The target is a bacterial protein containing a STICHEL DnaA-N-like alpha-beta domain. Its binding site is a largely hydrophobic helical face, bordered by strands and loops.

The target sequence is: MPSQSFVQLELPLINQKNNLYKQVEEAIQNMLDLTWQCVLGHISERTTKELMRQHGKLVAINDSQAVIRLSSVPVLRIANKKLPDVEAAFRQAFGCSIKVNLEV

We start from this 67-residue minibinder: MEFIYDSIIEAIKEGIENKEELEAILEEVEKQRKKGAKTKLDKFWGKQLVELIESLLKTLEEEEESS

Folding the sequences together gives this model.
């Protein structure tokens, strides 16, 4: 018997809890992704929009701050120069002032 | 940094297999939503959390019916 059939017999109990945690993780990631897509749509400067679309990912947000992860240090340095464009997009999308923090 | 709804997300994870705990969390989220959202962001995330908890409860109910 292949080991896969044996693993399936043991997986139902572990997979129920892991499946539920995966469901939560996926929902939170989807909520962050949808939030990020809304912000991207409000970036008016085309070069900034494309930079953030290709290289940025929203990883955390609250009502005063957001954290965006960039793909590399060189990209982060460019994005730092564009922060006013990005912060304006958050303000337009959600109606509140959100400070944007960048990380790699 | 305090993430939006961090304490509710942690409570969901702690009660992840407990229907009564998830139902209590859902009731609390709905209560906070009725008080009024401060921002469009709060409103959006509040709605998404309700949908998540309802989906978790449905998953738990389906697993019980299958066993």
């Amino acid at each position: 018997m292949p080991s896969q059939s044996f693993v399936q017999l043991e997986l139902p109990l572990i997979n129920q809890k892991n499946n539920l945690y995966k469901q939560v993780e996926e929902a939170i990631q989807n909520m962050l992704d949808l939030t990020w897509q809304c912000v991207l749509g409000h970036i008016s400067e085309r070069t900034t929009k494309e930079l953030m679309r290709q290289h940025g990912k929203l990883v955390a947000i609250n009502d005063s701050q957001a954290v965006i992860r960039l793909s590399s240090v060189p990209v982060l340095r460019i994005a730092n120069k564009k922060l006013p464009d990005v912060e304006a997009a958050f303000r337009q999308a959600f109606g509140c002032s959100i400070k944007v923090n960048l990380e790699v | 940094m305090e993430f939006i709804y961090d304490s509710i997300i942690e409570a969901i994870k702690e009660g992840i297999e407990n229907k009564e705990e998830l139902e209590a969390i859902l009731e609390e989220v709905e209560k906070q939503r009725k008080k009024g959202a401060k921002t469009k962001l709060d409103k959006f995330w509040g709605k998404q959390l309700v949908e998540l908890i309802e989906s978790l409860l449905k998953t738990l109910e389906e697993e019980e019916e299958s066993s």

The binder lays its third helix along the target from Gln16 to Thr35, while its N-terminal loop rests beside target Ala60, Ile61 and Asn62. All structures and effects here come from computation, not experiment. Each variant makes substitutions in the working design, the best binder so far, and is compared with it.

Binder Gln48 rests on target Met31, while Leu57 has no steady partner. Would Q48H+L57I lose grip on the target? No, the predicted grip stays about the same, and we keep the starting design. His48 still meets Met31 and Ile57 makes no lasting contact, so the interface seems little changed.

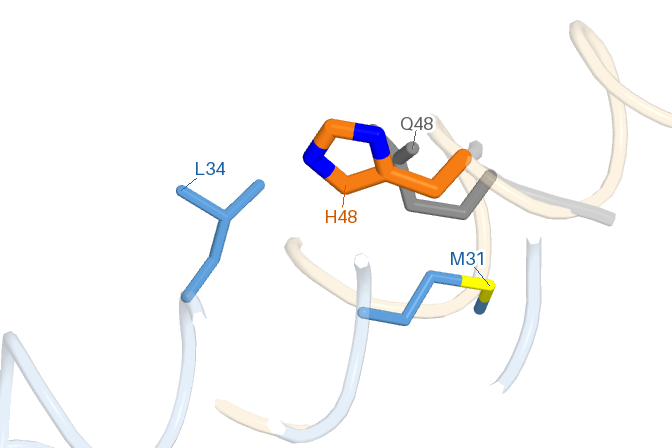
Q48H beside target Met31 and Leu34, with the old side chain gray, the new one orange and target residues blue. Throughout, dashed lines are the polar contacts of just the one model drawn; the text follows the consensus of the predictions, so the two can differ.

Binder Leu41 touches target Ile61 and Phe94, and Trp45 covers target Met31 and Leu32 while hydrogen-bonding to Thr35. Is binding lower or higher after L41I+W45N? Much lower, by prediction. The binder can no longer be placed reliably, so its new contacts are unknown. Small, polar asparagine probably cannot replace tryptophan's broad ring, though isoleucine's different branching may matter too.

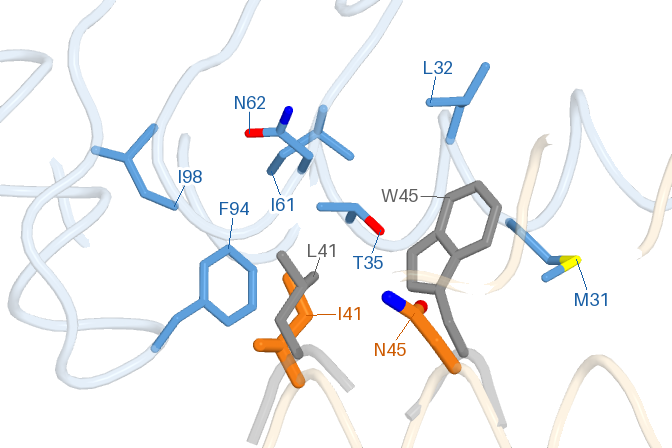
L41I+W45N laid onto the earlier pose, near target Met31, Leu32, Thr35, Ile61 and Phe94.

Could L41G+L52W give a tighter hold, changing that same Leu41 along with the leucine facing target Val24 and Ala27? No, the modelled hold is far looser, again without a dependable pose. Glycine removes a hydrophobic side chain and tends to destabilize helices, while tryptophan may crowd the target's helix. Either could be responsible.

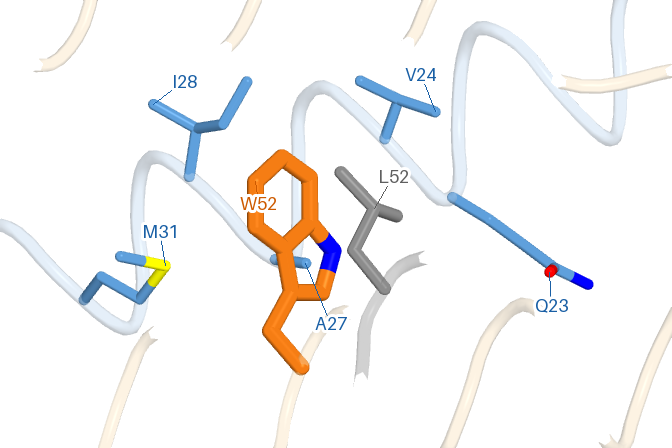
L52W with target Gln23, Val24, Ala27, Ile28 and Met31.

Binder Phe44 lies against target Leu34, and Leu60 grazes target Leu20. If F44Y+L60F were made, would the grip loosen? Yes, it is predicted to loosen greatly. Tyr44 only brushes Leu34, Phe60 finds no steady partner, and binder Met1 loses packing. The added hydroxyl may suit these nonpolar surroundings poorly, but its effect is not isolated.

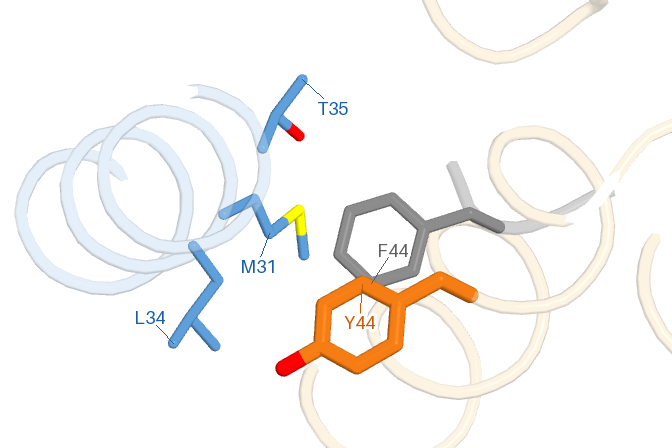
F44Y beside target Met31, Leu34 and Thr35.

Binder Phe3 touches target Ala60, while Ile4 meets target Asn62 and shares a backbone hydrogen bond with Ile61. Does F3Q+I4G lower binding or raise it? Neither; computed binding is essentially unchanged, and the working design stands. Both positions lose steady contact, and binder Met1 sheds packing too, while Trp45 gains target Ile61. This suggests that the helix carries more of the interface than the loop.

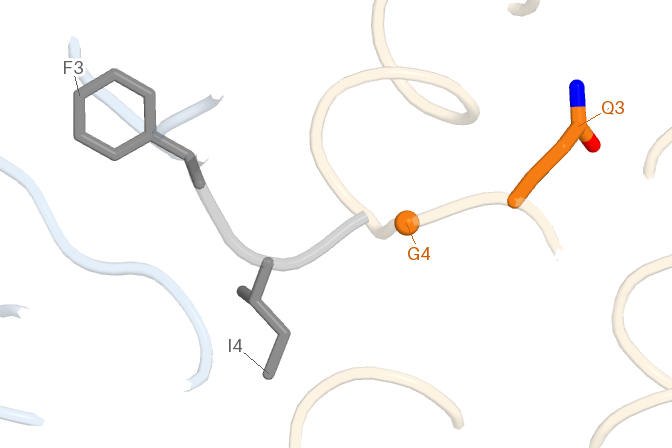
F3Q+I4G, with the old binder laid onto the new pose and no target residue near enough to draw.

Binder Leu56 sits against target Gln23 and Val24, and Thr59 touches target Leu20 and hydrogen-bonds to Gln23. Could L56V+T59Y tighten the hold? No, the predicted hold is much looser. Both new side chains contact Leu20, and Gln23 loses its hydrogen bonds to binder positions 55 and 59. Losing that polar arrangement and the packing on Val24 plausibly outweighs new contacts by binder Tyr5 and Lys13.

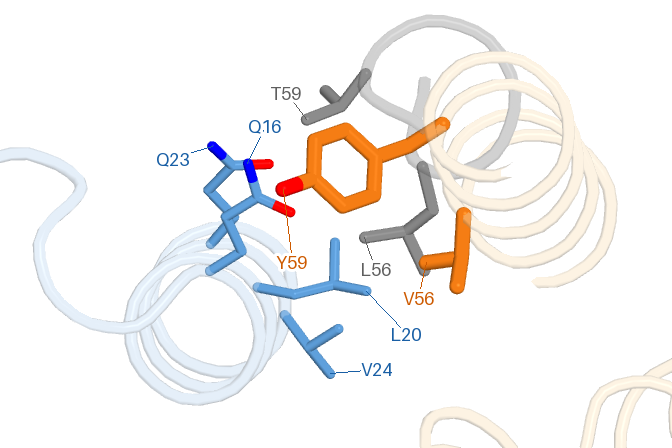
L56V+T59Y with target Gln16, Leu20, Gln23 and Val24.

Binder Glu2 hydrogen-bonds through its backbone to target Asn62, while Lys47 has no lasting contact. Is binding lower or higher after E2H+K47E? Higher, by prediction, and this becomes the working design. His2 keeps the same bond and Glu47 stays unengaged, so the contacts do not explain the gain.

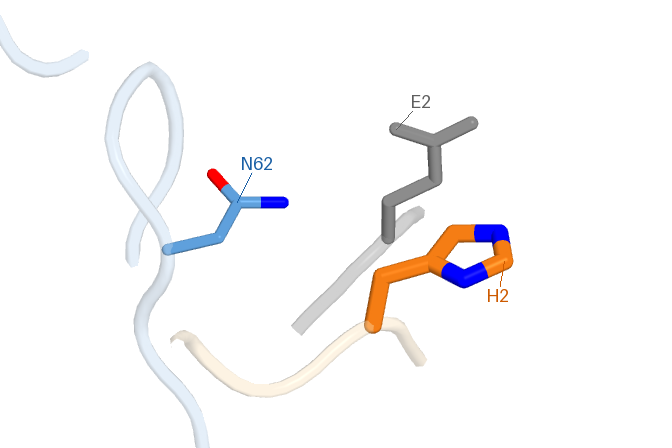
E2H beside target Asn62.

Would I9V+L56V lose grip, shortening the side chain on target Ile28 and the one on target Gln23 and Val24? Yes, the modelled grip loosens. Val9 keeps Ile28, but Val56 again trades its partners for target Leu20, and binder Ile4 loses its backbone bond to target Ile61. Valine, shorter and less suited to a helix, may be a poor replacement at 56, though I9V could contribute.

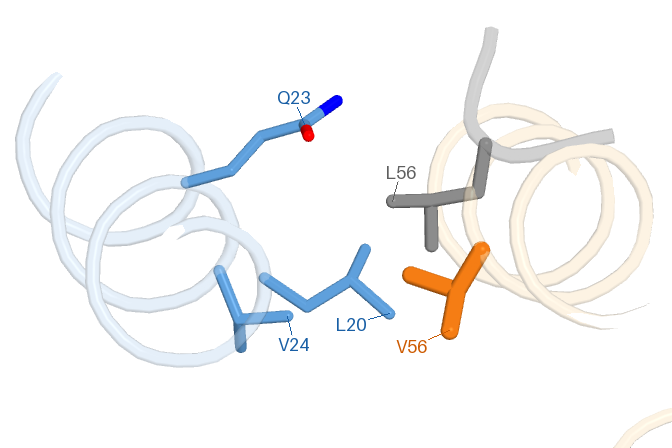
L56V with target Leu20, Gln23 and Val24.

Binder Glu17 lies against target Lys17, and Gln48 still rests on target Met31. Could E17D+Q48F give a tighter hold? Yes, a far tighter one is predicted, and both substitutions carry forward. Asp17 keeps its partner, while Phe48 spans target Ala27, Ile28 and Met31. Elsewhere, binder Phe44 gains target Thr35, and His2 forms a backbone bond with target Ile61. A nonpolar ring covering a hydrophobic patch is the likeliest explanation, although Q48F is never tested alone.

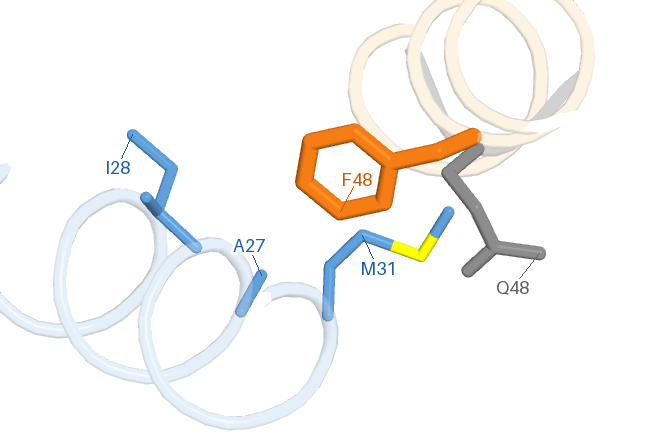
Q48F with target Ala27, Ile28 and Met31.

Binder Phe3 now contacts target Ala60, Ile61, Asn62 and Val67, while Lys58 has no steady partner. Does binding fall or rise with F3L+K58E? Computed binding rises, giving a new working design. Leu3 only skims the target and Glu58 makes no lasting contact, but binder Met1 gains target Ile61, Asn62 and Gln65. The loop may settle more comfortably, or the charge reversal may help; the contacts leave this open.

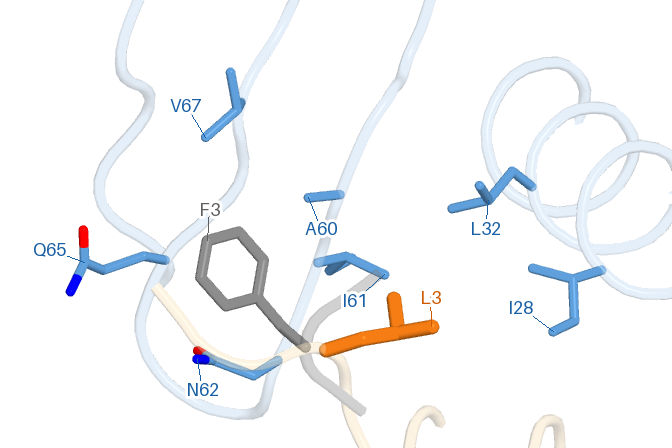
F3L near target Ile28, Leu32, Ala60, Ile61 and Asn62.

Binder Lys40 leans on target Phe94, and Phe48 covers target Ala27, Ile28 and Met31. Would K40Q+F48Y lose grip? Yes, the predicted grip weakens. Gln40 retains Phe94, while Tyr48 gains a hydrogen bond to target Asn30 but leaves Ile28. The new bond may not repay the lost hydrophobic packing, and removing lysine's charge could also count.

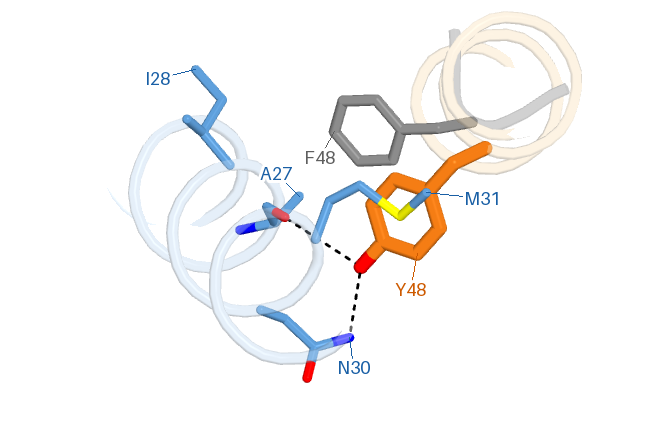
F48Y with target Ala27, Ile28, Asn30 and Met31.

Binder Met1 lies across target Ala60, Ile61, Asn62 and Gln65, and Leu41 bridges target Ile61 and Phe94. Is binding lower or higher after M1Y+L41Y? Far lower, as modelled. Tyr1 has no steady contact. Tyr41 keeps leucine's partners, adds target Asn62 and Asp63, and hydrogen-bonds to Ile61's backbone. Yet binder Ile4 loses its backbone bond, and Thr39 and Phe44 leave target Cys96 and Leu34, respectively. The larger ring may make its contacts at its neighbours' expense.

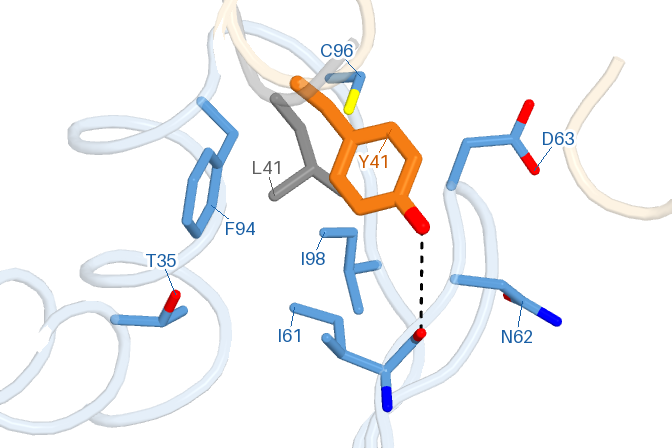
L41Y near target Ile61, Asn62, Asp63, Phe94 and Cys96.

Binder Ile9 touches target Ile28, and Glu63 both rests against and hydrogen-bonds to target Gln16. Could I9L+E63D tighten the hold? No, the expected hold is similar, so neither is adopted. Leu9 keeps Ile28, and Asp63 keeps the hydrogen bond without the packing. These conservative swaps apparently preserve what matters.

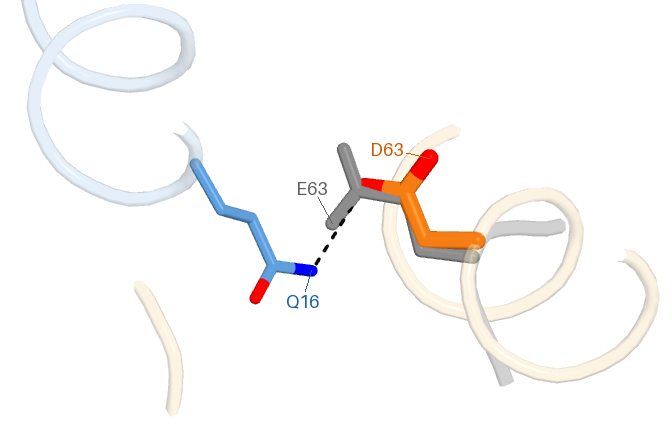
E63D beside target Gln16.

Would L3I+F48H lose grip, replacing a leucine that skims the target and the ring over target Ala27, Ile28 and Met31? Yes, a large loss is predicted. Ile3 still touches only lightly, while His48 retains just Met31. Histidine behaves much like glutamine here in our first variant, so it probably gives up the nonpolar coverage that phenylalanine adds.

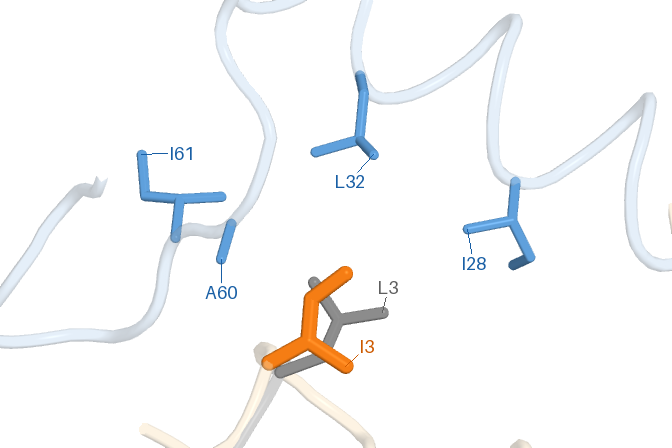
L3I with target Ile28, Leu32, Ala60 and Ile61.

Binder Phe44 now reaches target Met31, Leu34, Thr35 and Phe94, and Leu56 remains on target Gln23 and Val24. Is binding weaker or stronger after F44H+L56V? Much weaker, by computation. His44 merely grazes Met31, Val56 makes only glancing contacts, and binder Met1 loses packing. Smaller side chains probably loosen two stretches of the helix's contact surface at once.

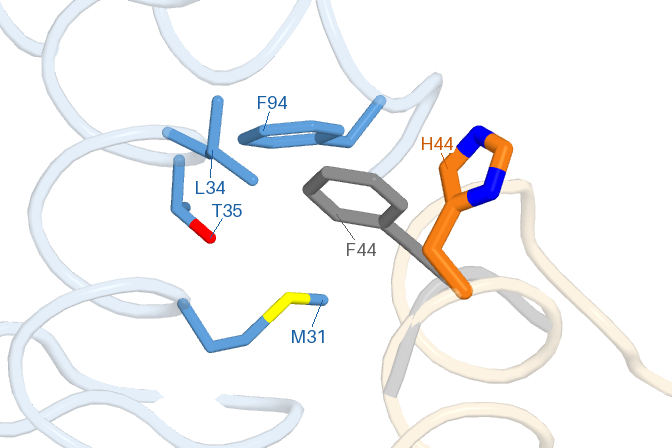
F44H with target Met31, Leu34, Thr35 and Phe94.

Binder Lys13 brushes target Tyr21 and Val24, while Phe48 covers its hydrophobic patch. Could K13S+F48S give a tighter hold? No, the predicted hold is far looser. Ser13 hydrogen-bonds through its backbone to Tyr21, but Ser48 reaches only target Met31. Uncovering target Ala27 and Ile28 is again the likely cost.

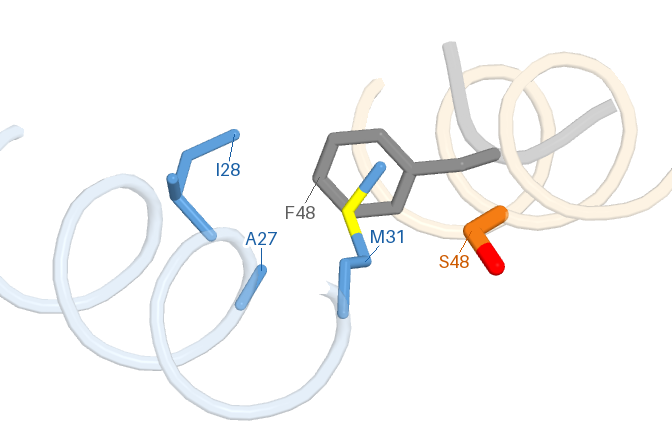
F48S with target Ala27, Ile28 and Met31.

Binder Ile9 meets target Ile28, and Thr59 engages target Leu20 and Gln23. If I9M+T59L were made, would it lose grip? Yes, the modelled grip loosens greatly, and the binder shifts position. Met9 keeps Ile28, but Leu59 now lies against the target's Leu9, Glu10 and Leu11. Leucine lacks threonine's hydroxyl, so the lost hydrogen bond to Gln23 may be one that helps align the helix.

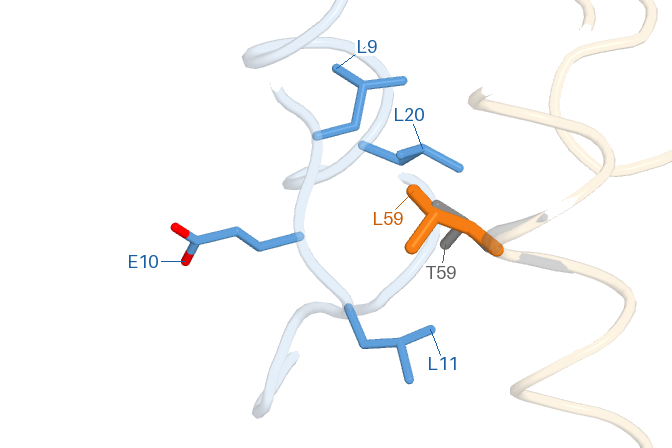
T59L with target Leu9, Glu10, Leu11 and Leu20, the old binder laid onto the new pose.

The best design overall carries E2H+F3L+E17D+K47E+Q48F+K58E. It is predicted to bind far better than the start, with a confidently modelled interface.

Its sequence is: MHLIYDSIIEAIKEGIDNKEELEAILEEVEKQRKKGAKTKLDKFWGEFLVELIESLLETLEEEEESS

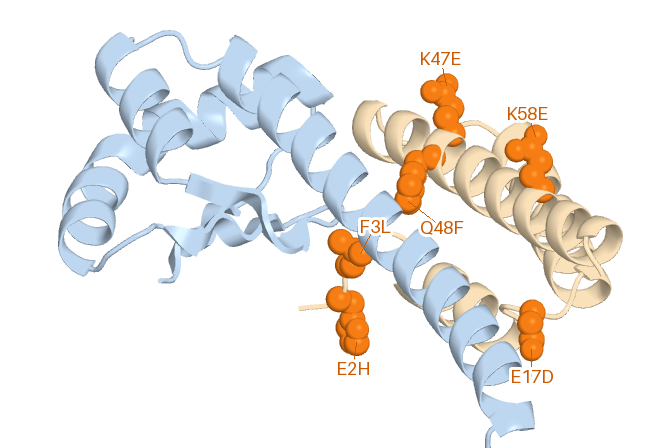
The final complex, with the target pale blue, the binder pale orange and side chains that differ from the start as orange spheres.

What, then, does this target want? The predictions favor a hydrophobic stripe along the binder's third helix. Leu41 meets target Ile61 and Phe94, and the rings of Phe44, Trp45 and Phe48 gather around target Met31, with Phe48 extending over Ala27 and Ile28. Binder Leu52 and Leu56 continue the stripe across target Val24. Beside them, the small hydroxyl side chains of binder Ser55 and Thr59 hydrogen-bond to target Gln23. Binder positions 3, 4, 9 and 63 appear to allow some variation.

Because substitutions come in pairs, each single-position lesson is an inference. Still, the predictions favor keeping leucine at 41, 52 and 56, phenylalanine at 44 and 48, tryptophan at 45 and threonine at 59. They argue against smaller or more polar replacements for those rings, valine at 56, and extra bulk at 41, 52 or 59, even where a substitution offers a new hydrogen bond.